The binder, an antibody Fv, covered a patch near the N-terminus of a helix-turn-helix transcriptional regulator from Spirochaetales. This surface comprised an extended loop, the helix following it and the end of a later helix. All structures and outcomes here were computed, and no affinity was measured.

Target sequence: MINLDKYILTPDEMLHRIADNEKARRKNMHLTQEELARRSGVSLGSLRRFEQTGDISLESLMKIAIVLNETDNLIKLFAESDPEYKSMEELLNAKRRKS

Starting design: VH: QVQLPESGPRLVKPSETLSLTCSVSGESINNEYHKWTWIRQHPGKGLEWIGNIYYSGFTSYSPSLKTRLTISIDTSKNQFYLRLNSATAADTAVYYCARGSQPEAKEDKITLEVDVWGQGTTVTVSS VL: DIVMTQSPLSLPVTPGEPASISCRSSQSLLLYNGIYRLDWYLQKPGQSPQLLIYLASNRASGVPDRFSGSGSGTYFTLKISRVEAEDVGVYYCMQYLHSPYTFGQGTKVEIK

Co-folded model of the target and the binder:
């Protein structure tokens, strides 16, 4: 079951969620910001800015994702859906739902 | 029930730091679903969004103020703060703190930017 | 930045008559599923602003049903079906889809 209302986020809200998820993963792996910065090659300033405001380059985000084992989801970003849809009706309903 | 009184110096000299406190009462500021927002209103003019903060310390700032602006939060004191460095006469305004919450009548997880406003405090930047 | 343009800027009204205020954004406020991050506020004389309408068309708690909001895309309207004396003040629209979040210039409603 997909709750379509869960995907109604502004850009700032998406940044907040992604930054919080990264921060939680880092803490779960027992990494300080300094340790993650060192292992990823992202400057400590950039990592702190990302966790505080969501501001980060895509390249730096990829470097962090490598250390935090999150690359699979990121390389799937904008990938097309599986062309083997069993029901065009499912696809069309998902795209036609409005607020 | 929820009240958001603003406090701080009402007169600030040019080049000094404008500092304000919002003291939240009637609920806990430590709420993952709320935004805590600063807005200002210039004399006889409209409203300007300054920025917001979540309980975790995550912030969004107006780009025009970003280089001078710090918004911070202290959940143990139930307060959040505005610092605006290098004040000029253009910073003279009524400053509001505000809360954005999720509407009670909606099942959607959508957070408003502002649903409750403080009373506002006038800050004048003048020599 | 998204520029929010209100019309009219001044609206003299006679109590009992309808009123309409428009708000136009310089970019579409549609994200997906028809949700618009567009709210309306009223600032009565000498008071802080208060929320009237959220997400384009929803009345905030305690707001009389003579207020209604509508619109889509770049064009939004606040209507008062029958103006009362207590409705005077400055009305603002605000978008909070794209940072910086921005307000319209305000529409001053006053008794003529």
């Amino acid at each position: 079951m997909i709750n379509l209302d869960k995907y109604i986020l502004t850009p700032d809200e998406m940044l907040h969620r992604i930054a919080d998820n990264e921060k939680a993963r880092r803490k779960n792996m027992h990494l300080t910001q300094e340790e993650l910065a060192r292992r990823s090659g992202v400057s400590l300033g950039s990592l702190r800015r990302f966790e505080q405001t969501g501001d980060i380059s895509l390249e730096s985000l990829m470097k962090i994702a490598i250390v935090l084992n999150e690359t699979d989801n990121l390389i799937k970003l904008f990938a097309e859906s599986d062309p083997e849809y069993k029901s065009m009706e499912e696809l069309l309903n998902a795209k036609r739902r409005k607020s | 029930q929820v009240q958001l009184p603003e406090s701080g110096p009402r007169l600030v000299k040019p080049s000094e730091t404008l500092s304000l406190t919002c003291s939240v009462s009637g609920e806990s500021i430590n709420n993952e679903y709320h935004k805590w927002t600063w807005i200002r209103q210039h004399p006889g003019k409209g409203l300007e969004w300054i920025g917001n903060i979540y309980y975790s310390g995550f912030t969004s700032y107006s780009p025009s103020l970003k280089t001078r602006l710090t918004i911070s939060i202290d959940t143990s004191k139930n307060q959040f703060y505005l610092r605006l460095n290098s004040a000029t006469a253009a910073d003279t305004a009524v400053y509001y703190c505000a809360r954005g919450s999720q509407p009670e009548a909606k099942e959607d997880k959508i957070t408003l930017e502002v649903d409750v406003w403080g009373q506002g405090t006038t800050v004048t930047v003048s020599s | 930045d998204i520029v929010m343009t209100q019309s009219p800027l001044s609206l003299p009204v006679t109590p009992g008559e309808p009123a309409s205020i428009s708000c136009r954004s310089s970019q579409s406020l549609l994200l997906y599923n028809g949700i618009y991050r567009l709210d309306w506020y009223l600032q009565k004389p000498g008071q802080s602003p208060q929320l009237l309408i959220y997400l384009a068309s929803n009345r905030a708690s305690g707001v009389p049903d003579r207020f209604s909001g509508s619109g889509s895309g770049t064009y939004f309207t606040l209507k008062i079906s029958r103006v009362e004396a207590e409705d005077v003040g400055v009305y603002y629209c605000m978008q909070y889809l794209h940072s910086p979040y921005t307000f319209g210039q305000g529409t001053k409603v006053e008794i003529k």

Residues are numbered sequentially along each chain, without an antibody numbering scheme. At the start, heavy-chain CDR-H2 lay against the target's His16 and Gln52, while the light chain met target Ile8 and Thr10 through Glu13.

## Trial 1: CDR-H2 and CDR-L1

The mutations were glutamate in place of heavy-chain Ser56, proline in place of light-chain Gly34 and leucine in place of light-chain Arg37. Ser56 grazed target His16, Asp20 and Lys23, and Gly34 had no lasting contact. Arg37 touched target Thr10, hydrogen-bonded to Ile8's backbone and salt-bridged to Glu13.

The variant was predicted to bind far more weakly than the start, and could not be placed reliably. Losing the salt bridge, putting an acid near Asp20 or stiffening the loop could each have contributed.

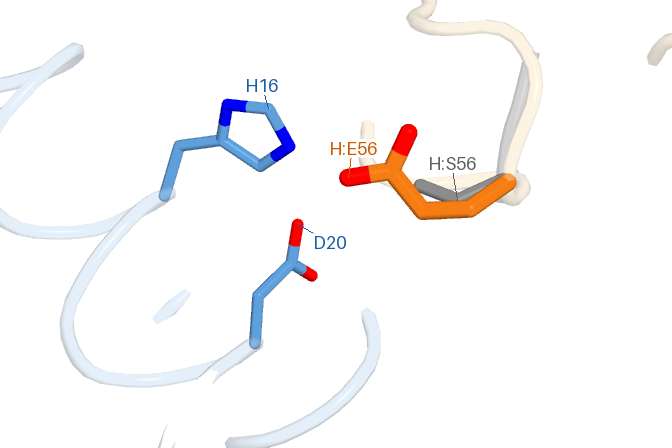
Glutamate in place of heavy-chain Ser56, overlaid on the earlier pose near target His16 and Asp20 (old side chain gray, new orange, target blue). Only one of the repeated predictions is pictured each time, with dashes for its possible hydrogen bonds; the text counts only contacts that most of the models share.

## Trial 2: Heavy-chain 106

Alanine went in place of heavy-chain Lys106, a CDR-H3 residue without persistent target contact.

Predicted binding was essentially unchanged, and the starting design stayed. Alanine also made no lasting contact, suggesting this side chain mattered little.

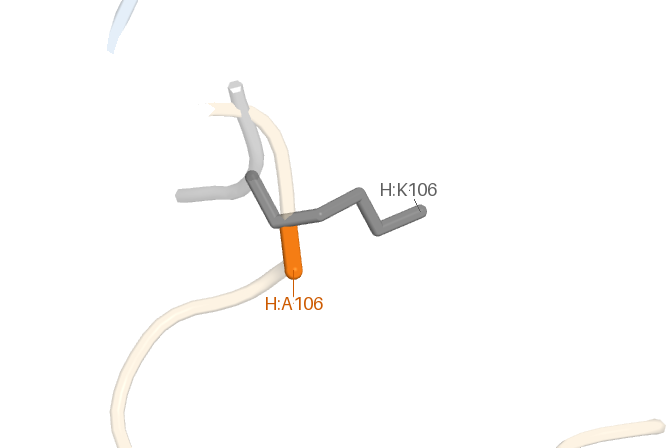
Alanine in place of heavy-chain Lys106, with no target residue close enough to draw.

## Trial 3: Light-chain 32

This trial put asparagine in place of light-chain Tyr32, which rested against target Ile8.

The variant was a comparable predicted binder and was not kept. Asparagine only brushed Ile8, so the ring's packing was apparently dispensable.

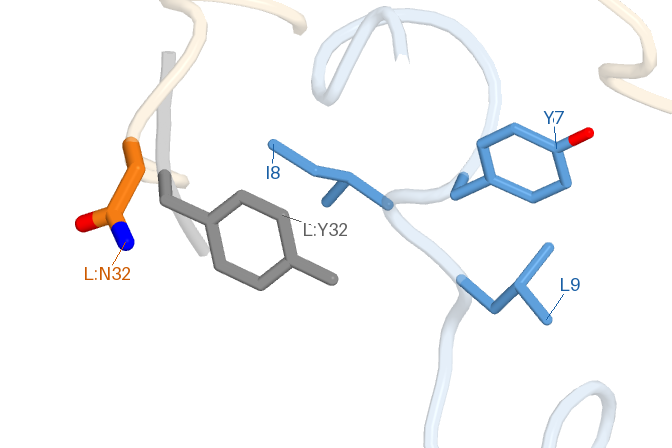
Asparagine in place of light-chain Tyr32, near target Tyr7, Ile8 and Leu9.

## Trial 4: Light-chain 96

Serine went in place of light-chain Tyr96, a CDR-L3 residue that skimmed target Thr10.

This design was predicted to bind more tightly and became the best design so far. Serine likewise only skimmed Thr10, but heavy-chain Lys35 gained packing against target Glu13, heavy-chain Asp108 reached Ile8, and heavy-chain Lys109 formed a backbone hydrogen bond with Lys6. Removing the ring may have let CDR-H3 settle closer.

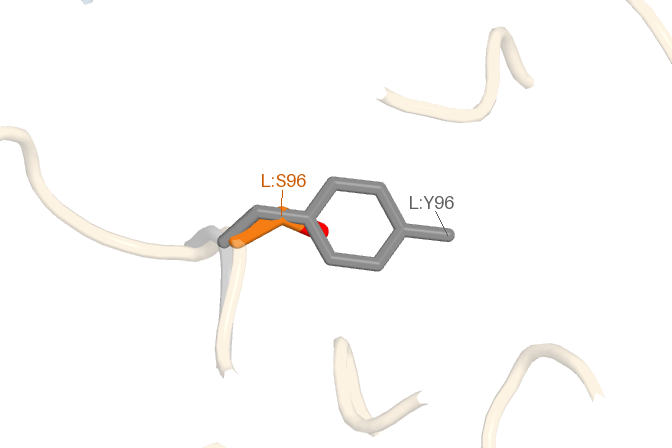
Serine in place of light-chain Tyr96, with no target residue within drawing range.

## Trial 5: CDR-H2 and CDR-L3

The mutations were methionine in place of heavy-chain Phe58 and aspartate in place of light-chain Ser99. Phe58 lay across target Leu15, His16, Ala19, Gln52, Thr53 and Gly54, while Ser99 hydrogen-bonded to target Asp12.

The result was a much poorer predicted binder than the best design so far, with no dependable pose. Loss of the ring or repulsion between the aspartates could explain it.

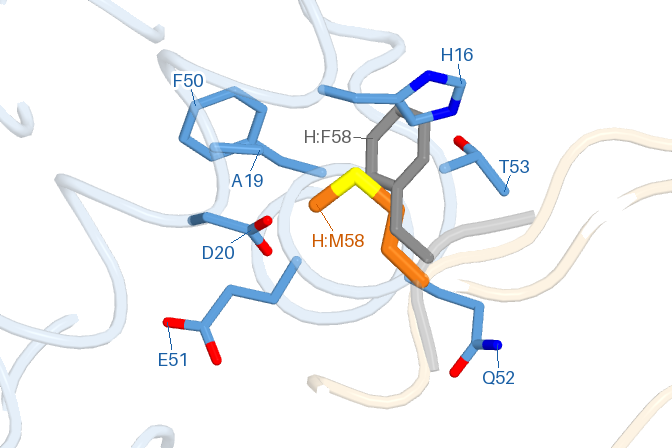
Methionine in place of heavy-chain Phe58, near target His16, Ala19 and Gln52.

## Trial 6: Heavy-chain 102

Isoleucine went in place of heavy-chain Gln102, which had no consistent target contact.

The variant was predicted to bind more weakly and was dropped. Isoleucine met target Tyr7, and heavy-chain Thr111 hydrogen-bonded to Glu13. However, heavy-chain Ser56 lost hydrogen bonds to target Asp20 and Lys23, and light-chain Leu31 left Leu9, losses that perhaps outweighed the gains.

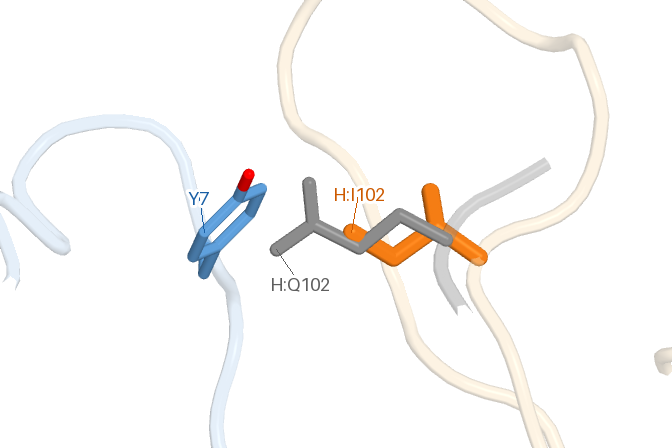
Isoleucine in place of heavy-chain Gln102, beside target Tyr7.

## Trial 7: Heavy-chain 59 and 109

The heavy chain received isoleucine in place of Thr59 and glutamate in place of Lys109. Thr59 paired backbones with target Gln52. Lys109 did so with target Lys6 and Ile8, and lay against Lys6 and Tyr7.

This poorer predicted binder was set aside. Ile59 kept its backbone bond and added packing, whereas Glu109 merely grazed Ile8. CDR-H3's loosened hold was the likelier cause.

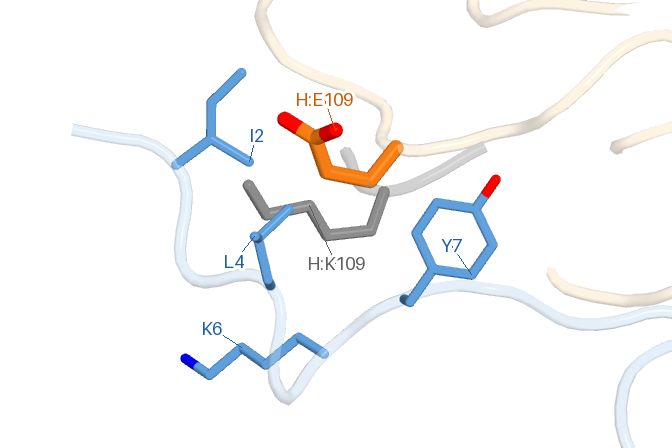
Glutamate in place of heavy-chain Lys109, near target Lys6 and Tyr7.

## Trial 8: CDR-H2 and CDR-L1

This trial combined leucine in place of heavy-chain Tyr54, glutamine in place of heavy-chain Phe58 and isoleucine in place of light-chain Tyr32. Tyr54 touched target His16, Phe58 spanned the patch around His16 and Gln52, and Tyr32 touched Ile8.

Weaker binding was predicted, and nothing was kept. Leu54 and Ile32 retained their partners. Gln58 hydrogen-bonded to target Asp20 and His16's backbone but covered less surface, and light-chain Arg37 lost its salt bridge. The new polar contacts apparently did not compensate.

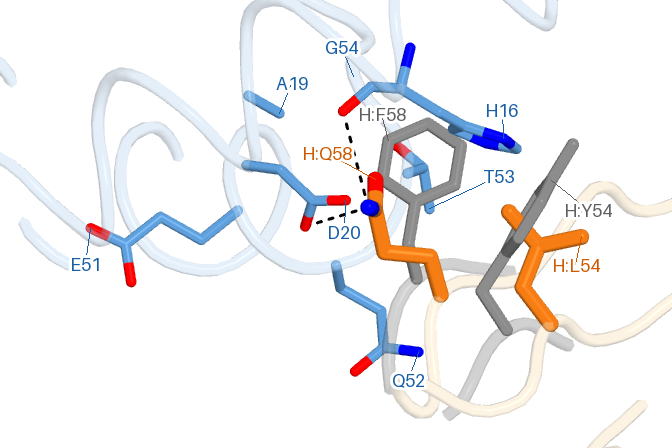
Glutamine in place of heavy-chain Phe58 and leucine in place of heavy-chain Tyr54, near target His16, Asp20 and Gln52.

## Trial 9: CDR-H3

The heavy chain took tyrosine in place of Glu104, isoleucine in place of Ala105 and proline in place of Val114. None of the old residues touched the target steadily.

The design was a better predicted binder, and all three mutations were carried forward. The pose shifted: Tyr104 met target Tyr7, while Ile105 lay against Ile8 and paired backbones with Lys6, replacing heavy-chain Lys109 there. Heavy-chain Pro103 gained a backbone bond to Ile8, and Pro114 made no lasting contact. Backbone pairing flanked by hydrophobic packing probably suited this target loop, though no mutation could be credited individually.

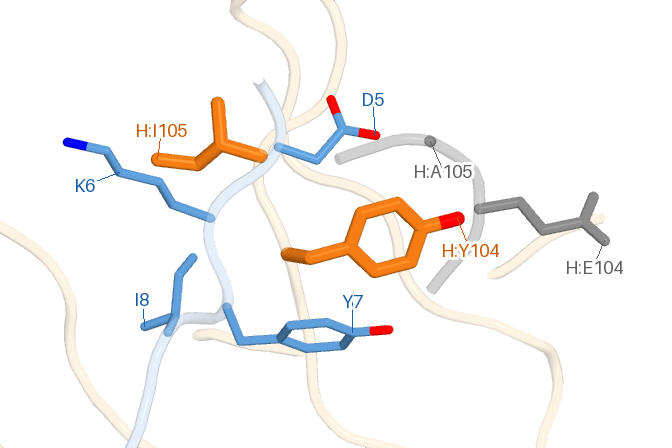
Tyrosine in place of heavy-chain Glu104 and isoleucine in place of heavy-chain Ala105, with the old binder overlaid on the new pose near target Lys6, Tyr7 and Ile8.

## Trial 10: Heavy-chain 59 and 102

The heavy-chain mutations were isoleucine in place of Thr59 and isoleucine in place of Gln102. Thr59 paired backbones with target Gln52, and Gln102 now touched target Tyr7 and Glu13.

Predicted to bind more tightly, this became the best design so far. Ile59 added packing against Gln52, and Ile102 additionally reached Leu9, although hydrogen bonds from heavy-chain Gly57 and light-chain Arg37 disappeared. Both mutations had appeared in poorer predicted binders. The repositioned CDR-H3 may now have offered Ile102 a better hydrophobic seat.

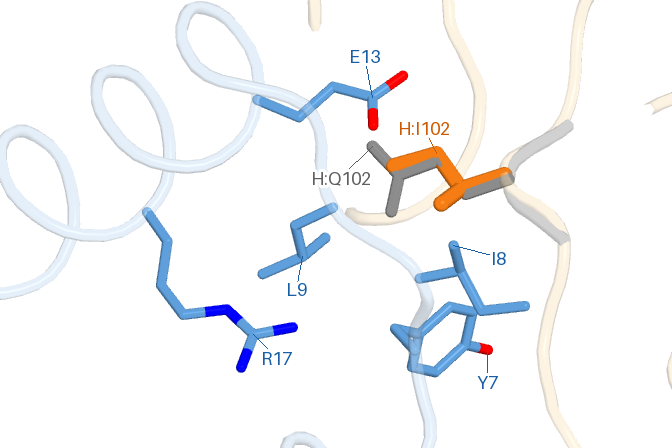
Isoleucine in place of heavy-chain Gln102, near target Tyr7, Leu9 and Glu13.

## Trial 11: Heavy-chain 58, 59 and 104

The heavy chain received lysine in place of Phe58, threonine in place of Ile59 and arginine in place of Tyr104. The old residues covered the target's His16 patch, Gln52 and Tyr7, respectively.

This variant was predicted to bind much more weakly and was discarded. Lys58 salt-bridged to target Asp20 but sat near the like-charged Lys23. Thr59 and Arg104 hydrogen-bonded to Gln52 and Tyr7, while light-chain Arg37 lost its salt bridge. Trading hydrophobic packing for polar contacts was probably costly.

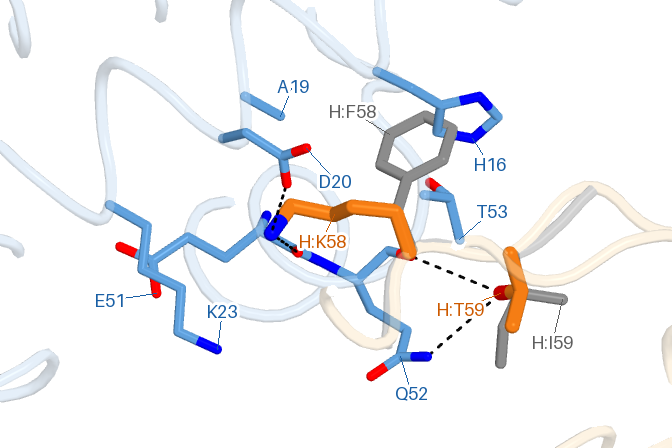
Lysine in place of heavy-chain Phe58 and threonine in place of heavy-chain Ile59, near target Asp20, Lys23 and Gln52.

## Trial 12: CDR-H3 and CDR-L1

The mutations were alanine in place of heavy-chain Lys106, lysine in place of heavy-chain Thr111 and phenylalanine in place of light-chain Tyr32. Only Tyr32 touched the target, lightly, at Ile8.

Predicted binding stayed level, and the best design so far stood. Phe32 leaned on Ile8, Ala106 brushed target Asp5, and Lys111 made no lasting contact. These positions seemed peripheral.

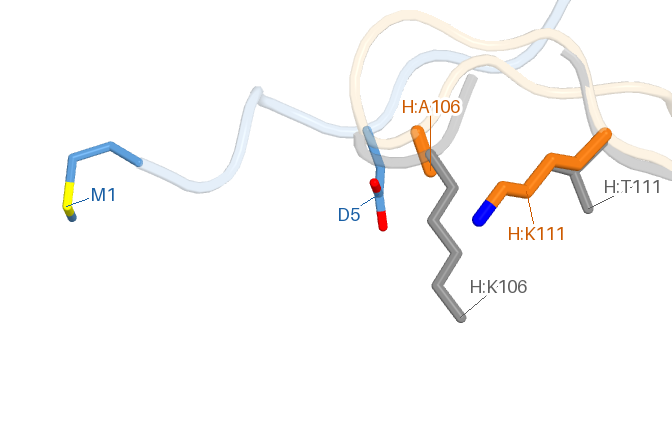
Alanine in place of heavy-chain Lys106 and lysine in place of heavy-chain Thr111, near target Met1 and Asp5.

## Trial 13: CDR-H2

The heavy chain took threonine in place of Tyr54, asparagine in place of Phe58 and threonine in place of Ile59. Both rings touched target His16, and Phe58 and Ile59 touched Gln52.

A far poorer predicted binder resulted and was not kept. Thr54 scarcely reached the target. Asn58 hydrogen-bonded to His16 and Glu51's backbone, and Thr59 to Gln52's backbone. These small polar side chains likely covered too little surface.

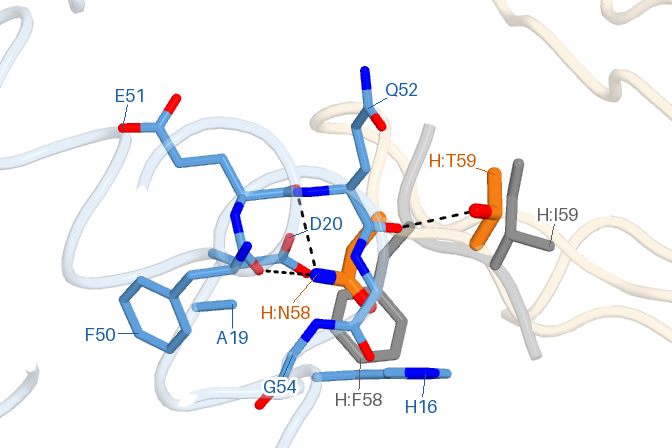
Asparagine in place of heavy-chain Phe58 and threonine in place of heavy-chain Ile59, near target His16, Glu51 and Gln52.

## Trial 14: CDR-H1, CDR-H2 and CDR-L1

This trial put arginine in place of heavy-chain Tyr33, arginine in place of heavy-chain Phe58 and histidine in place of light-chain Arg37. Tyr33 touched target Tyr7, Phe58 covered the His16 patch, and Arg37 touched Thr10 and salt-bridged to Glu13.

Binding was predicted to be much weaker, so the variant was dropped. Arg33 met target Ile2 instead, and His37 kept only Thr10. Arg58 salt-bridged to Asp20 but left Leu15 and Gln52 through Gly54. Any of these losses could have mattered.

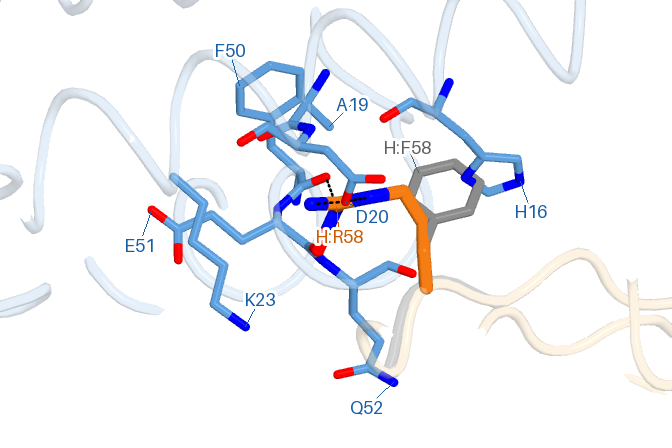
Arginine in place of heavy-chain Phe58, near target His16, Ala19, Asp20 and Glu51.

## Trial 15: Heavy-chain 102

Arginine went in place of heavy-chain Ile102, which nestled against target Tyr7, Leu9 and Glu13.

The variant was a poorer predicted binder and was not adopted. Arginine hydrogen-bonded to Tyr7 but lost Leu9 and Glu13, suggesting that, in this pose, a compact hydrophobic side chain fitted better.

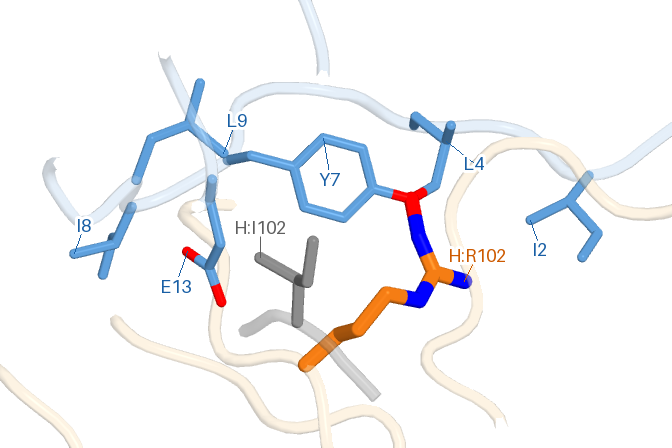
Arginine in place of heavy-chain Ile102, near target Tyr7, Leu9 and Glu13.

## Trial 16: Heavy-chain 58 and 105

The heavy chain received valine in place of Phe58, which spanned the target's His16 patch, and leucine in place of Ile105, which touched target Ile8 and paired backbones with Lys6.

The design was predicted to bind more weakly and was set aside. Val58 reached only His16 and Thr53. Leu105 kept the backbone bond but exchanged Ile8 for target Leu91 and Leu92. Both replacements were hydrophobic, so size and shape probably mattered.

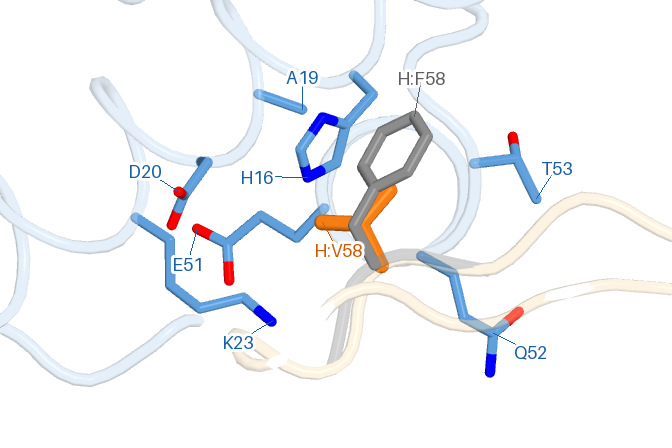
Valine in place of heavy-chain Phe58, with the old binder overlaid on the new pose near target His16 and Thr53.

## Trial 17: Heavy-chain 104

Lysine went in place of heavy-chain Tyr104, which lay against target Tyr7.

The variant was an equivalent predicted binder, leaving the best design so far unchanged. Lysine still touched Tyr7 and salt-bridged to target Asp5, perhaps offsetting the lost ring.

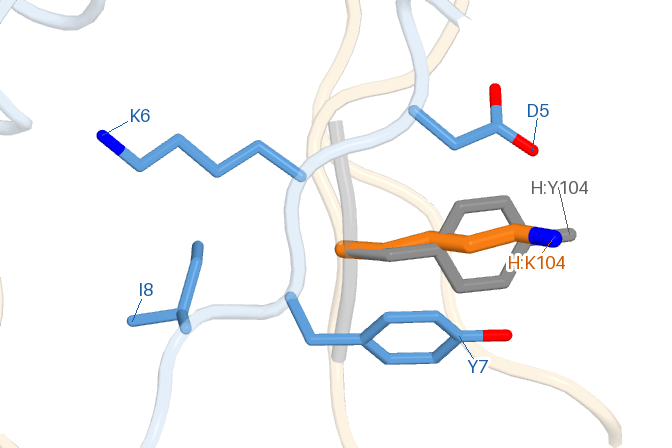
Lysine in place of heavy-chain Tyr104, with the old binder overlaid on the new pose near target Asp5 and Tyr7.

## The final design

The overall best came from trial 10. It carried light-chain Ser96 and heavy-chain Ile59, Ile102, Tyr104, Ile105 and Pro114, and was predicted to bind far more tightly than the start, with a confidently modelled interface.

Final design: VH: QVQLPESGPRLVKPSETLSLTCSVSGESINNEYHKWTWIRQHPGKGLEWIGNIYYSGFISYSPSLKTRLTISIDTSKNQFYLRLNSATAADTAVYYCARGSIPYIKEDKITLEPDVWGQGTTVTVSS VL: DIVMTQSPLSLPVTPGEPASISCRSSQSLLLYNGIYRLDWYLQKPGQSPQLLIYLASNRASGVPDRFSGSGSGTYFTLKISRVEAEDVGVYYCMQSLHSPYTFGQGTKVEIK

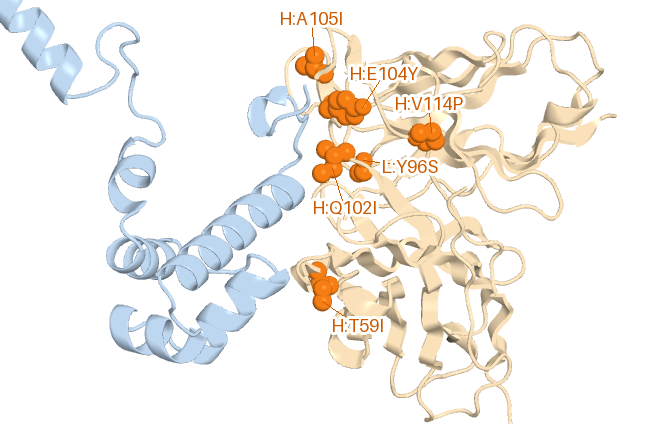
The whole final complex, with the target pale blue, the binder pale orange and side chains differing from the start as orange spheres.

## What the predictions favor

The predictions favored phenylalanine at heavy-chain 58, spanning the target's Leu15, His16, Ala19 and Gln52 through Gly54, with heavy-chain Tyr54 and Ile59 alongside. Every variant replacing Phe58 was a poorer predicted binder, though each carried other mutations.

Along target Lys6 through Leu9, they favored CDR-H3 backbone pairing, supported by isoleucines at heavy-chain 102 and 105, the former only after the pose shifted. Heavy-chain 104 accepted tyrosine or lysine. Small serine at light-chain 96 was preferred to tyrosine, while light-chain 32 and heavy-chain 106 appeared tolerant.

The favored design also met target Glu13 with positive charges from heavy-chain Lys35 and light-chain Arg37, and target Asp12 and Asp20 with neutral hydrogen-bond donors, light-chain Tyr101 and heavy-chain Ser56. With the caution that most came in combination, the changes to avoid were acids facing those aspartates, removal of light-chain Arg37, and smaller or polar residues at heavy-chain 58. Arginine at heavy-chain 102 was disfavored on its own.